# Reading a minibinder's interface with FliT

The binder covers a long, mostly helical surface of FliT, a flagellar protein from Paenibacillus, where nonpolar side chains lie among charged ones. An 89-residue minibinder, it meets this surface mainly through its third helix. All structures and binding effects here are predictions; nothing has been measured.

Target sequence: MHDLTLLLSRLRDLTVTIVENIDKVTYEKLETFVEERDELCADLINKSKLSGGLNEEQKASLKWILSQDQTILKKMEHYRDEASDWLLRNQQNKSRKLAYNAEYDYESMFIDFKK

Starting binder: SKKKKKMAKIFEKAKKKLKEKIDEDEDNEDDIEKDVREFIKEEGDDDIDEEEIEELVEVGKKIFIPLKFDKRIKRFRKLKKFFEEFDEQ

Here is the predicted structure of the unmutated complex.
Amino acid sequence: MHDLTLLLSRLRDLTVTIVENIDKVTYEKLETFVEERDELCADLINKSKLSGGLNEEQKASLKWILSQDQTILKKMEHYRDEASDWLLRNQQNKSRKLAYNAEYDYESMFIDFKK
Amino acid sequence: SKKKKKMAKIFEKAKKKLKEKIDEDEDNEDDIEKDVREFIKEEGDDDIDEEEIEELVEVGKKIFIPLKFDKRIKRFRKLKKFFEEFDEQ
């Protein structure tokens, strides 16, 4: 019981911090946040199964955390798309005649990850 | 055209290996140069010079970011799926 509430509090604190700074967050800070969230989420899921679930207050806390997901996902997709655009520009600038097939391969790679 | 096909083949192998490492949480950006150089050796290709190798390494590092975020997006969505299944019980 207390362990679940502590994990949700940590998840909430991480979520508040990243969302409050979302416009200026760097890809490094975003990556650190995602790794910390992954660890807390795995622990939460495991302990929830052992304790027979979440109470209503804990469910409400998790719902709020999940409600922030679209804001965070948009930033993650921004950095993913920014890197993809750099790859396309780099191929055009350095090896224009050689790069057309490589440009196509880059787009195919990123399409698979959008699912 | 022959060199272009070789570069594309090396790129695809590097992409596949990076995705596998990221999927297994063994991702390390510092290993990208080592992996690219190993792929060049495996193809038995002496036609690729050091400047081209460095370009492939730089491209590999830039691919690393979107591949890592794509995996993290999948993990991000797992928590919602867990909550939906749990809440239905």
């Amino acid at each position: 019981m207390h362990d679940l509430t502590l994990l949700l509090s940590r998840l909430r604190d991480l979520t508040v911090t990243i969302v409050e700074n979302i416009d200026k967050v760097t890809y490094e800070k975003l990556e650190t946040f995602v790794e910390e969230r992954d660890e807390l989420c795995a622990d939460l899921i495991n302990k929830s199964k052992l304790s027979g679930g979440l109470n209503e207050e804990q469910k409400a806390s998790l719902k709020w955390i999940l409600s922030q997901d679209q804001t965070i996902l948009k930033k993650m997709e921004h950095y993913r798309d920014e890197a993809s655009d750099w790859l396309l520009r780099n191929q055009q600038n350095k090896s224009r005649k050689l790069a057309y097939n490589a440009e196509y391969d880059y787009e195919s790679m990123f399409i698979d990850f959008k699912k | 055209s022959k060199k272009k096909k070789k570069m594309a083949k090396i790129f695809e192998k590097a992409k596949k290996k990076l995705k596998e490492k990221i999927d297994e949480d063994e991702d390390n950006e510092d290993d990208i140069e080592k992996d690219v150089r190993e792929f060049i050796k495996e193809e038995g290709d002496d036609d690729i010079d050091e400047e081209e190798i460095e370009e492939l390494v730089e491209v590999g590092k830039k691919i690393f970011i979107p591949l890592k975020f794509d995996k993290r997006i999948k993990r991000f969505r797992k928590l919602k799926k867990f909550f939906e299944e749990f809440d239905e019980q």

Each mutant is made from, and compared with, the best design so far, called the template. All mutations are in the binder.

## 1. Positions 8 and 83

Does changing alanine 8 to asparagine and phenylalanine 83 to alanine weaken or strengthen predicted binding?

Result: Neither; it is steady, and the template stays. Position 8, in helix 1, has no lasting target contact either way. In helix 3, Phe83 rests against the target's Lys59, Leu62, Lys63 and Leu66, of which alanine keeps only Leu62. The binder's Phe82 now reaches that leucine too, perhaps compensating for the missing ring.

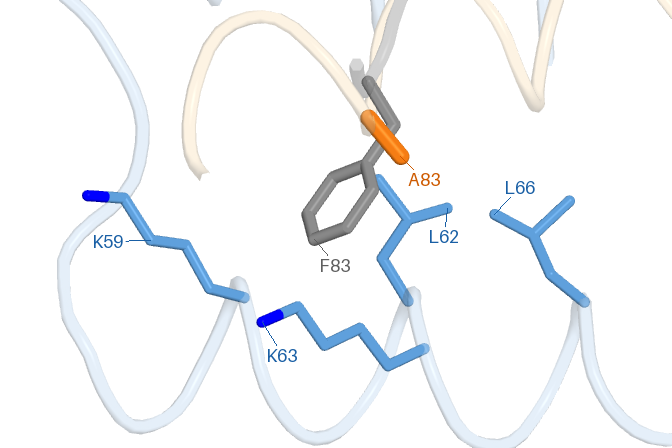
Phenylalanine 83 to alanine near the target's Lys59, Leu62, Lys63 and Leu66, with the old side chain gray, the new one orange and target residues blue. The close-ups each come from a single predicted structure, whose polar contacts are dashed; the text goes by what most predictions agree on, which may be fewer bonds.

## 2. Position 86

What consequence does phenylalanine 86 to methionine have for predicted binding?

Result: Essentially none, so the template is kept. Near the end of helix 3, Phe86 lies against the target's Gly53, Leu54 and Lys59, whereas methionine only grazes Ser48 and Leu54. The ring's packing here seems dispensable.

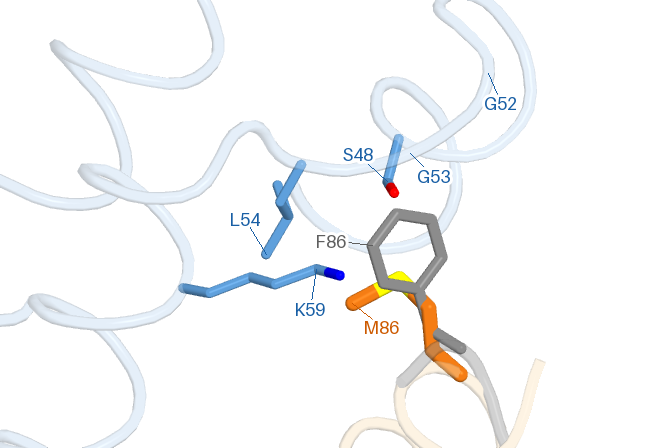
Phenylalanine 86 to methionine, with the target's Ser48, Gly53, Leu54 and Lys59.

## 3. Position 69

Does phenylalanine 69 to valine help, hurt or leave predicted binding alone?

Result: It helps, and this mutant becomes the template. Midway along helix 3, Phe69 contacts the target's Leu30 and Met76. Valine keeps Met76 and trades Leu30 for Arg80. A compact nonpolar group may fit this spot more comfortably than a rigid ring.

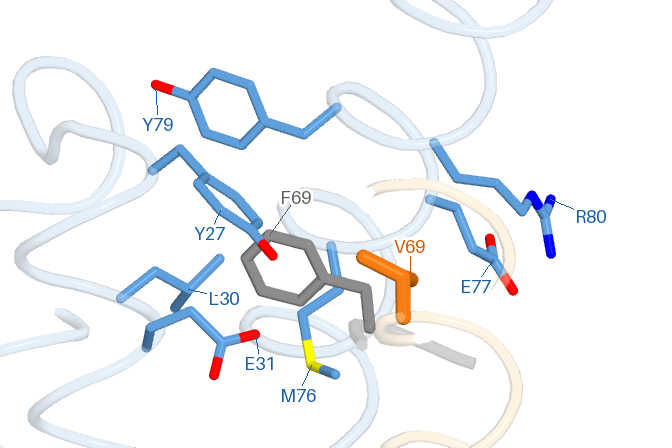
Phenylalanine 69 to valine, with the target's Leu30, Met76 and Arg80.

## 4. Position 72

Does arginine 72 to tryptophan favor or disfavor binding in the model?

Result: It favors predicted binding and is carried forward. One turn further along, Arg72 forms salt bridges with the target's Glu31, Glu35 and Asp38 and touches Val34 and Met76. Tryptophan gives up the bridges and spreads over Tyr27, Leu30, Glu31, Val34 and Met76, including the leucine that position 69 has released. Covering this largely nonpolar patch is probably worth more than pairing charges that water can also satisfy.

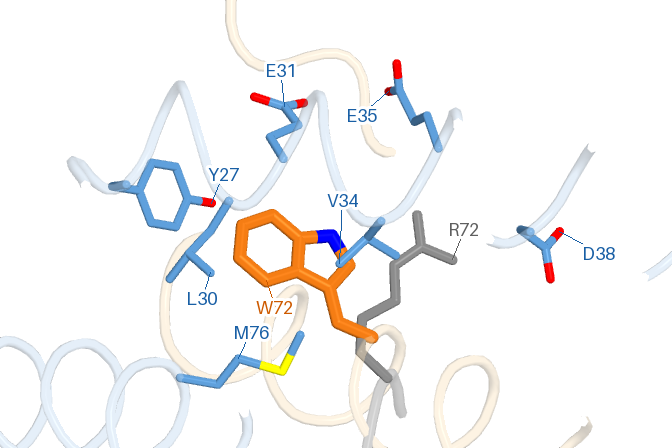
Arginine 72 to tryptophan, with the target's Tyr27, Leu30, Glu31, Val34, Glu35, Asp38 and Met76.

## 5. Position 66

Is proline 66 to valine expected to weaken or strengthen binding?

Result: It strengthens predicted binding, giving a new template. Pro66 sits against the target's Arg80 and Ala83; valine keeps both and adds Ser84. The binder's Val59 also gains contact with the target's Leu87. Unlike proline, valine can donate a backbone hydrogen bond, so it may steady helix 3 as well as fill the space.

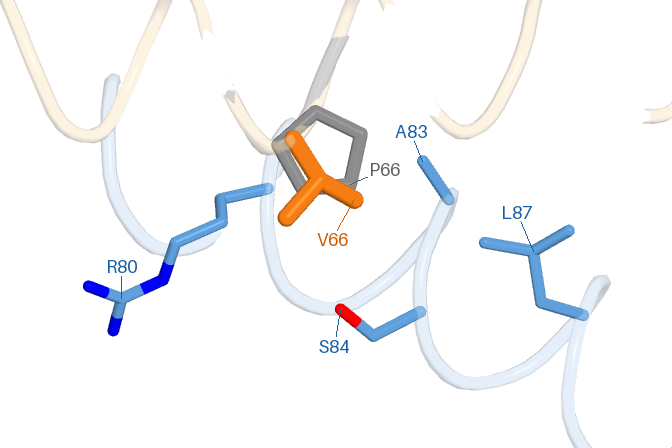
Proline 66 to valine, with the target's Arg80, Ala83 and Ser84.

## 6. Position 63

What does isoleucine 63 to threonine do to computed binding?

Result: It leaves it about the same, and isoleucine stays. Ile63, in helix 3, leans on the target's Leu87, which the smaller, more polar threonine hardly reaches. That contact alone appears to count for little.

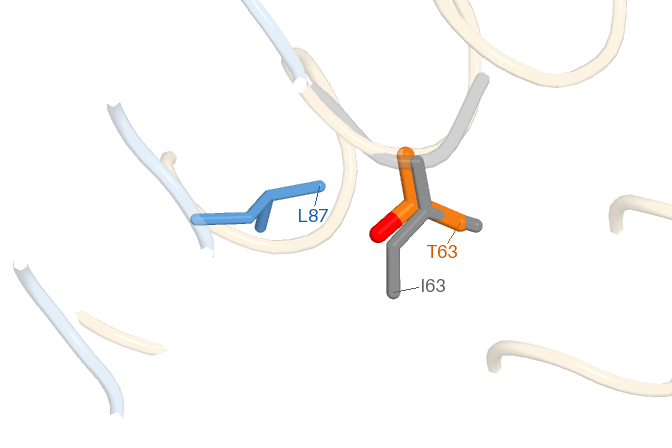
Isoleucine 63 to threonine, with the target's Leu87.

## 7. Position 55

How would you rate glutamate 55 to arginine: helpful, harmful or neutral?

Result: Neutral for predicted binding, so it is not adopted. Early in helix 3, Glu55 pairs with the target's Lys94. Arginine instead hydrogen bonds to the target's Asn90, while the binder's Glu52 takes over Lys94. One set of polar contacts replaces another.

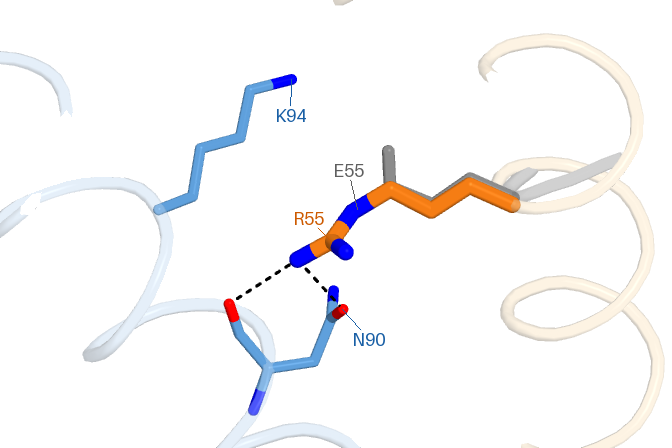
Glutamate 55 to arginine, with the target's Asn90 and Lys94.

## 8. Position 55 again

Does glutamate 55 to lysine favor or disfavor predicted binding?

Result: It does neither, and glutamate remains. Lysine loses the bridge to the target's Lys94 and merely brushes Asn90 and Tyr106, while binder helix 1 gains contacts near the target's C-terminus. Since both charge reversals are tolerated, the original bridge is probably not essential.

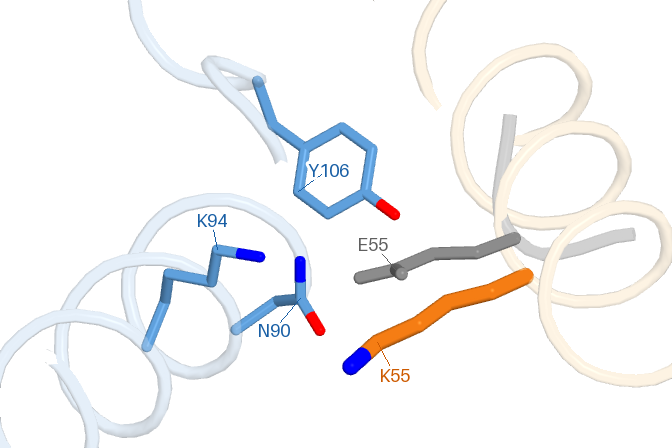
Glutamate 55 to lysine, with the target's Asn90, Lys94 and Tyr106.

## 9. Positions 10 and 88

Do isoleucine 10 to valine and glutamate 88 to isoleucine together weaken or strengthen modelled binding?

Result: They strengthen it, and both enter the template. Neither position 10, in helix 1, nor position 88, in the terminal loop, holds a target contact before or after. Elsewhere, the binder's Phe11 and Ile63 pick up the target's Met109 and Phe113 respectively, and its Lys68 lets go of the target's Glu31. The contacts offer no clear explanation, and neither mutation can be singled out.

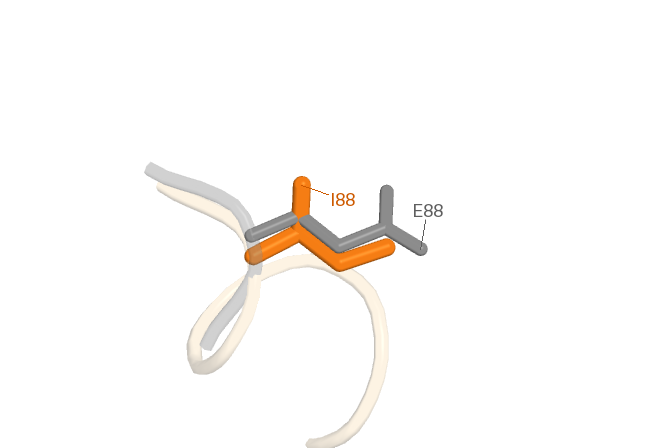
Glutamate 88 to isoleucine, with no target residue near enough to be drawn.

## 10. Position 8

What consequence does alanine 8 to lysine have for expected binding?

Result: None to speak of; the template is unchanged. The long lysine reaches from helix 1 to the target's Met109, where alanine has no lasting contact, and the bridge from binder Lys68 to target Glu31 returns. Extra contacts need not make a better design.

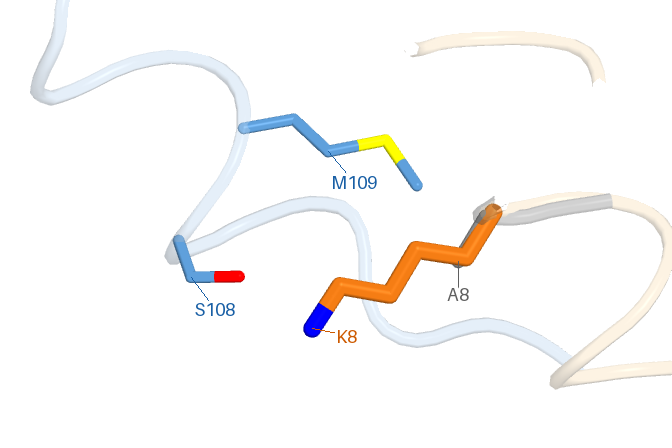
Alanine 8 to lysine, with the target's Ser108 and Met109.

## 11. Positions 4 and 76

Are lysine 4 to leucine and phenylalanine 76 to methionine, taken together, helpful, harmful or neutral?

Result: Neutral for predicted binding, and neither is kept. In helix 1, Leu4 settles against the target's Leu98 and Glu103, which lysine only skims. In helix 3, Met76 meets the same target residues as Phe76: Phe33, Arg37, Asp69, Ile72, Leu73 and Met76. A flexible nonpolar chain can apparently stand in for the ring.

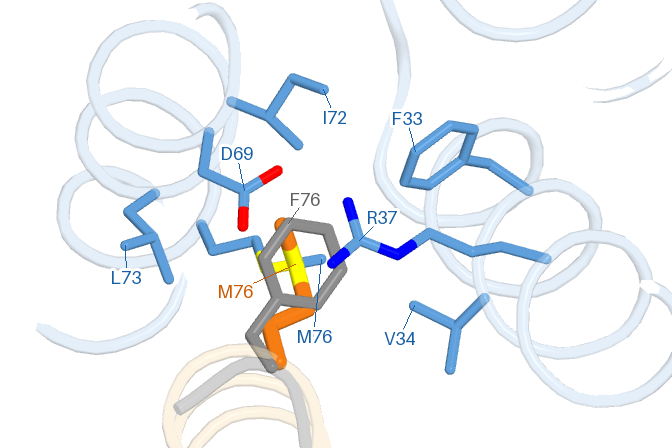
Phenylalanine 76 to methionine, with the target's Phe33, Arg37, Asp69, Ile72, Leu73 and Met76.

## 12. Positions 73 and 86

Does pairing isoleucine 73 to glutamate with phenylalanine 86 to valine favor or disfavor predicted binding?

Result: It disfavors it, so the template stands. Ile73, in helix 3, lies against the target's Leu73 and Met76. Glutamate loses Met76 and forms a salt bridge with Arg80. Position 86 makes only glancing contact with either side chain. Placing a charge beside nonpolar residues is a plausible cost, though the mutations are not tested separately.

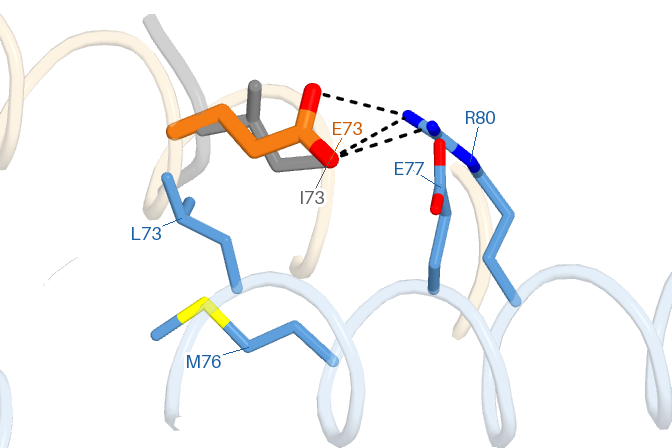
Isoleucine 73 to glutamate, with the target's Leu73, Met76 and Arg80.

## 13. Position 59

Does valine 59 to glutamate weaken or strengthen computed binding?

Result: It weakens it, and valine stays. Val59, in helix 3, nestles against the target's Trp86 and Leu87. Glutamate keeps both, adding a hydrogen bond to Asn90 and a salt bridge with Lys94. These gains may not repay the cost of drawing a charged group partly out of water beside a nonpolar patch.

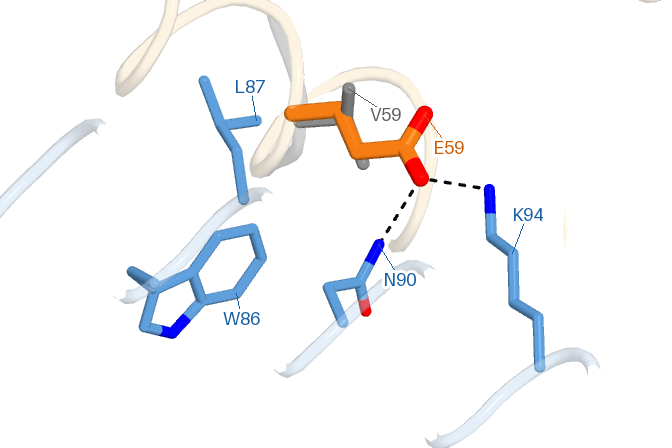
Valine 59 to glutamate, with the target's Trp86, Leu87, Asn90 and Lys94.

## 14. Position 58

What effect does glutamate 58 to aspartate have on predicted binding?

Result: Practically none, and the template is retained. Both acids rest on the target's Trp86 from helix 3. Shortening the side chain preserves its charge and its partner, which may be why little changes.

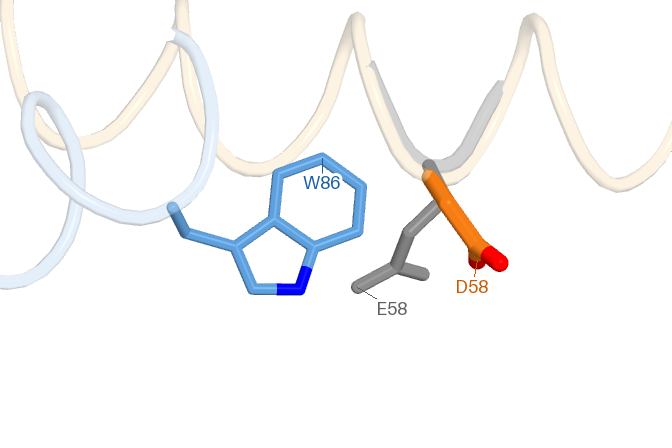
Glutamate 58 to aspartate, with the target's Trp86.

## 15. Positions 15, 55, 73 and 82

Does combining lysine 15 to arginine, glutamate 55 to proline, isoleucine 73 to proline and phenylalanine 82 to tyrosine help, hurt or make no difference?

Result: It hurts predicted binding severely, and all are discarded. Position 15, in helix 1, loses a faint contact with the target's Phe110. Pro55 drops the bridge to target Lys94, and Pro73 loses target Met76 and scarcely reaches Leu73. Tyr82 keeps the target's Ile45 and adds Lys49. The binder also shifts on the target. New prolines could distort helix 3, although no single mutation can be blamed.

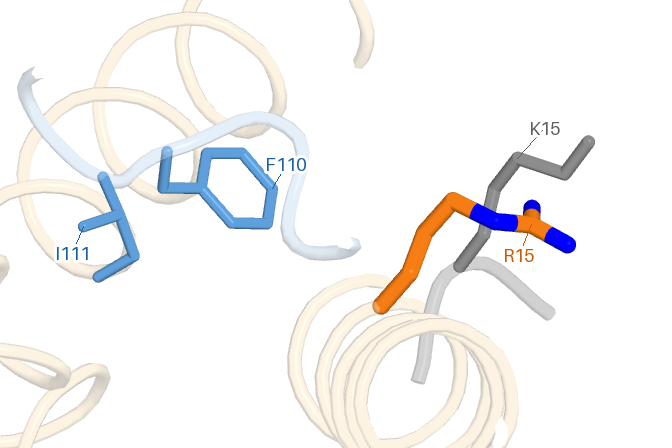
Lysine 15 to arginine, with the target's Phe110 and Ile111.

## 16. Positions 8, 59, 68 and 82

Do alanine 8 to valine, valine 59 to alanine, lysine 68 to arginine and phenylalanine 82 to tyrosine jointly favor or disfavor binding?

Result: They disfavor predicted binding, and the template holds. Position 8 stays clear of the target. Arg68, in helix 3, turns a faint contact with the target's Glu31 into a salt bridge, and Tyr82 again adds target Lys49. Ala59, however, almost loses touch with the target's Trp86 and Leu87. Alongside mutant 13, this suggests that position 59 needs some nonpolar bulk, though its effect is not isolated here.

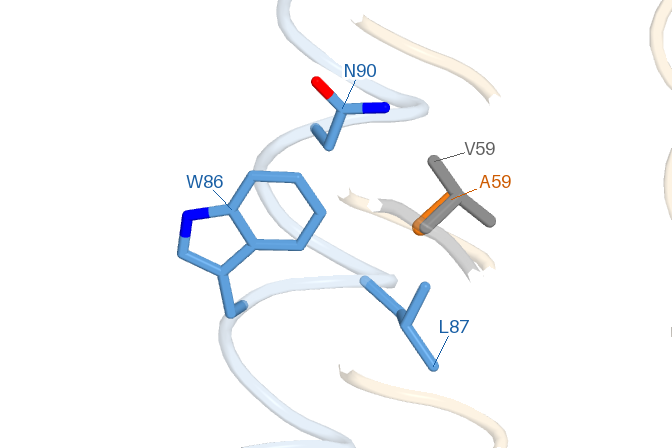
Valine 59 to alanine, with the target's Trp86, Leu87 and Asn90.

## 17. Positions 11, 58, 81 and 83

Do phenylalanine 11 to isoleucine, glutamate 58 to valine, lysine 81 to glycine and phenylalanine 83 to tryptophan together weaken or strengthen predicted binding?

Result: They strengthen it, and all are carried forward. Ile11 gives up phenylalanine's contact with the target's Met109, and position 81 has no lasting partner either way. Val58 replaces an acid with a nonpolar group against the target's Trp86. Trp83 keeps the target's Leu44, Ile45, Leu62 and Leu66 but loses Cys41. A better nonpolar fit at 58 or 83 is possible, but the credit belongs to the set.

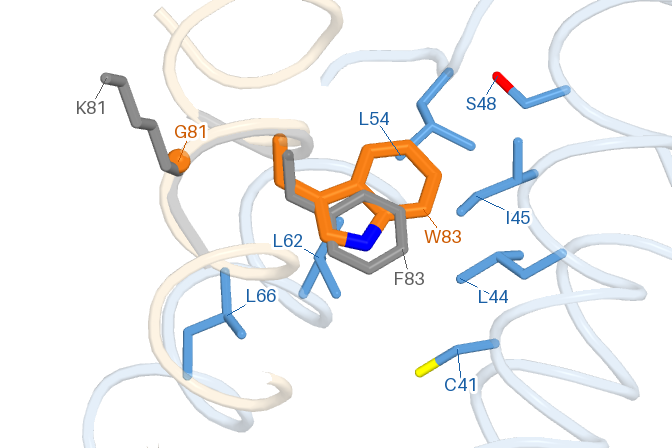
Phenylalanine 83 to tryptophan and lysine 81 to glycine, with the target's Cys41, Leu44, Ile45, Leu62 and Leu66.

## What this target wants

Mutant 17 is the best design overall. Its predicted binding is far better than the starting binder's, and its interface is modelled with confidence.

Final binder: SKKKKKMAKVIEKAKKKLKEKIDEDEDNEDDIEKDVREFIKEEGDDDIDEEEIEELVVVGKKIFIVLKVDKWIKRFRKLKGFWEEFDIQ

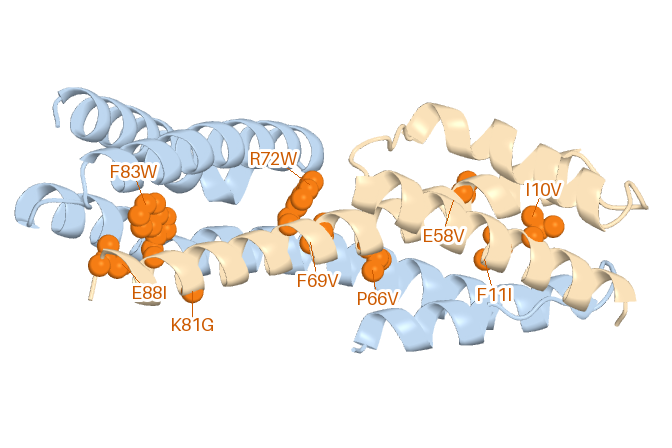
The whole final complex, with the target pale blue, the binder pale orange and side chains that differ from the start as orange spheres.

The predictions favor a nonpolar face along binder helix 3, sized to each site. The clearest evidence supports valine at 66 and 69, near the target's Arg80, and tryptophan at 72, across the target's Tyr27, Leu30, Val34 and Met76. Valine also suits position 59, against the target's Trp86 and Leu87.

With less direct support, the predictions favor isoleucine at 73 and a large nonpolar side chain at 76, both beside the target's Leu73. Val58 and Trp83 belong to the best design, but their separate contributions are unknown, and an earlier template tolerates alanine at 83. Binder positions 55, 63 and 86 look forgiving.

The binder's Lys68, Asp70 and Arg75 pair with the target's Glu31, Arg80 and Asp38 respectively, yet the predictions do not favor trading nonpolar packing for more salt bridges. They argue against glutamate at 59 and, more tentatively, against alanine there, a charge at 73 and new prolines in helix 3.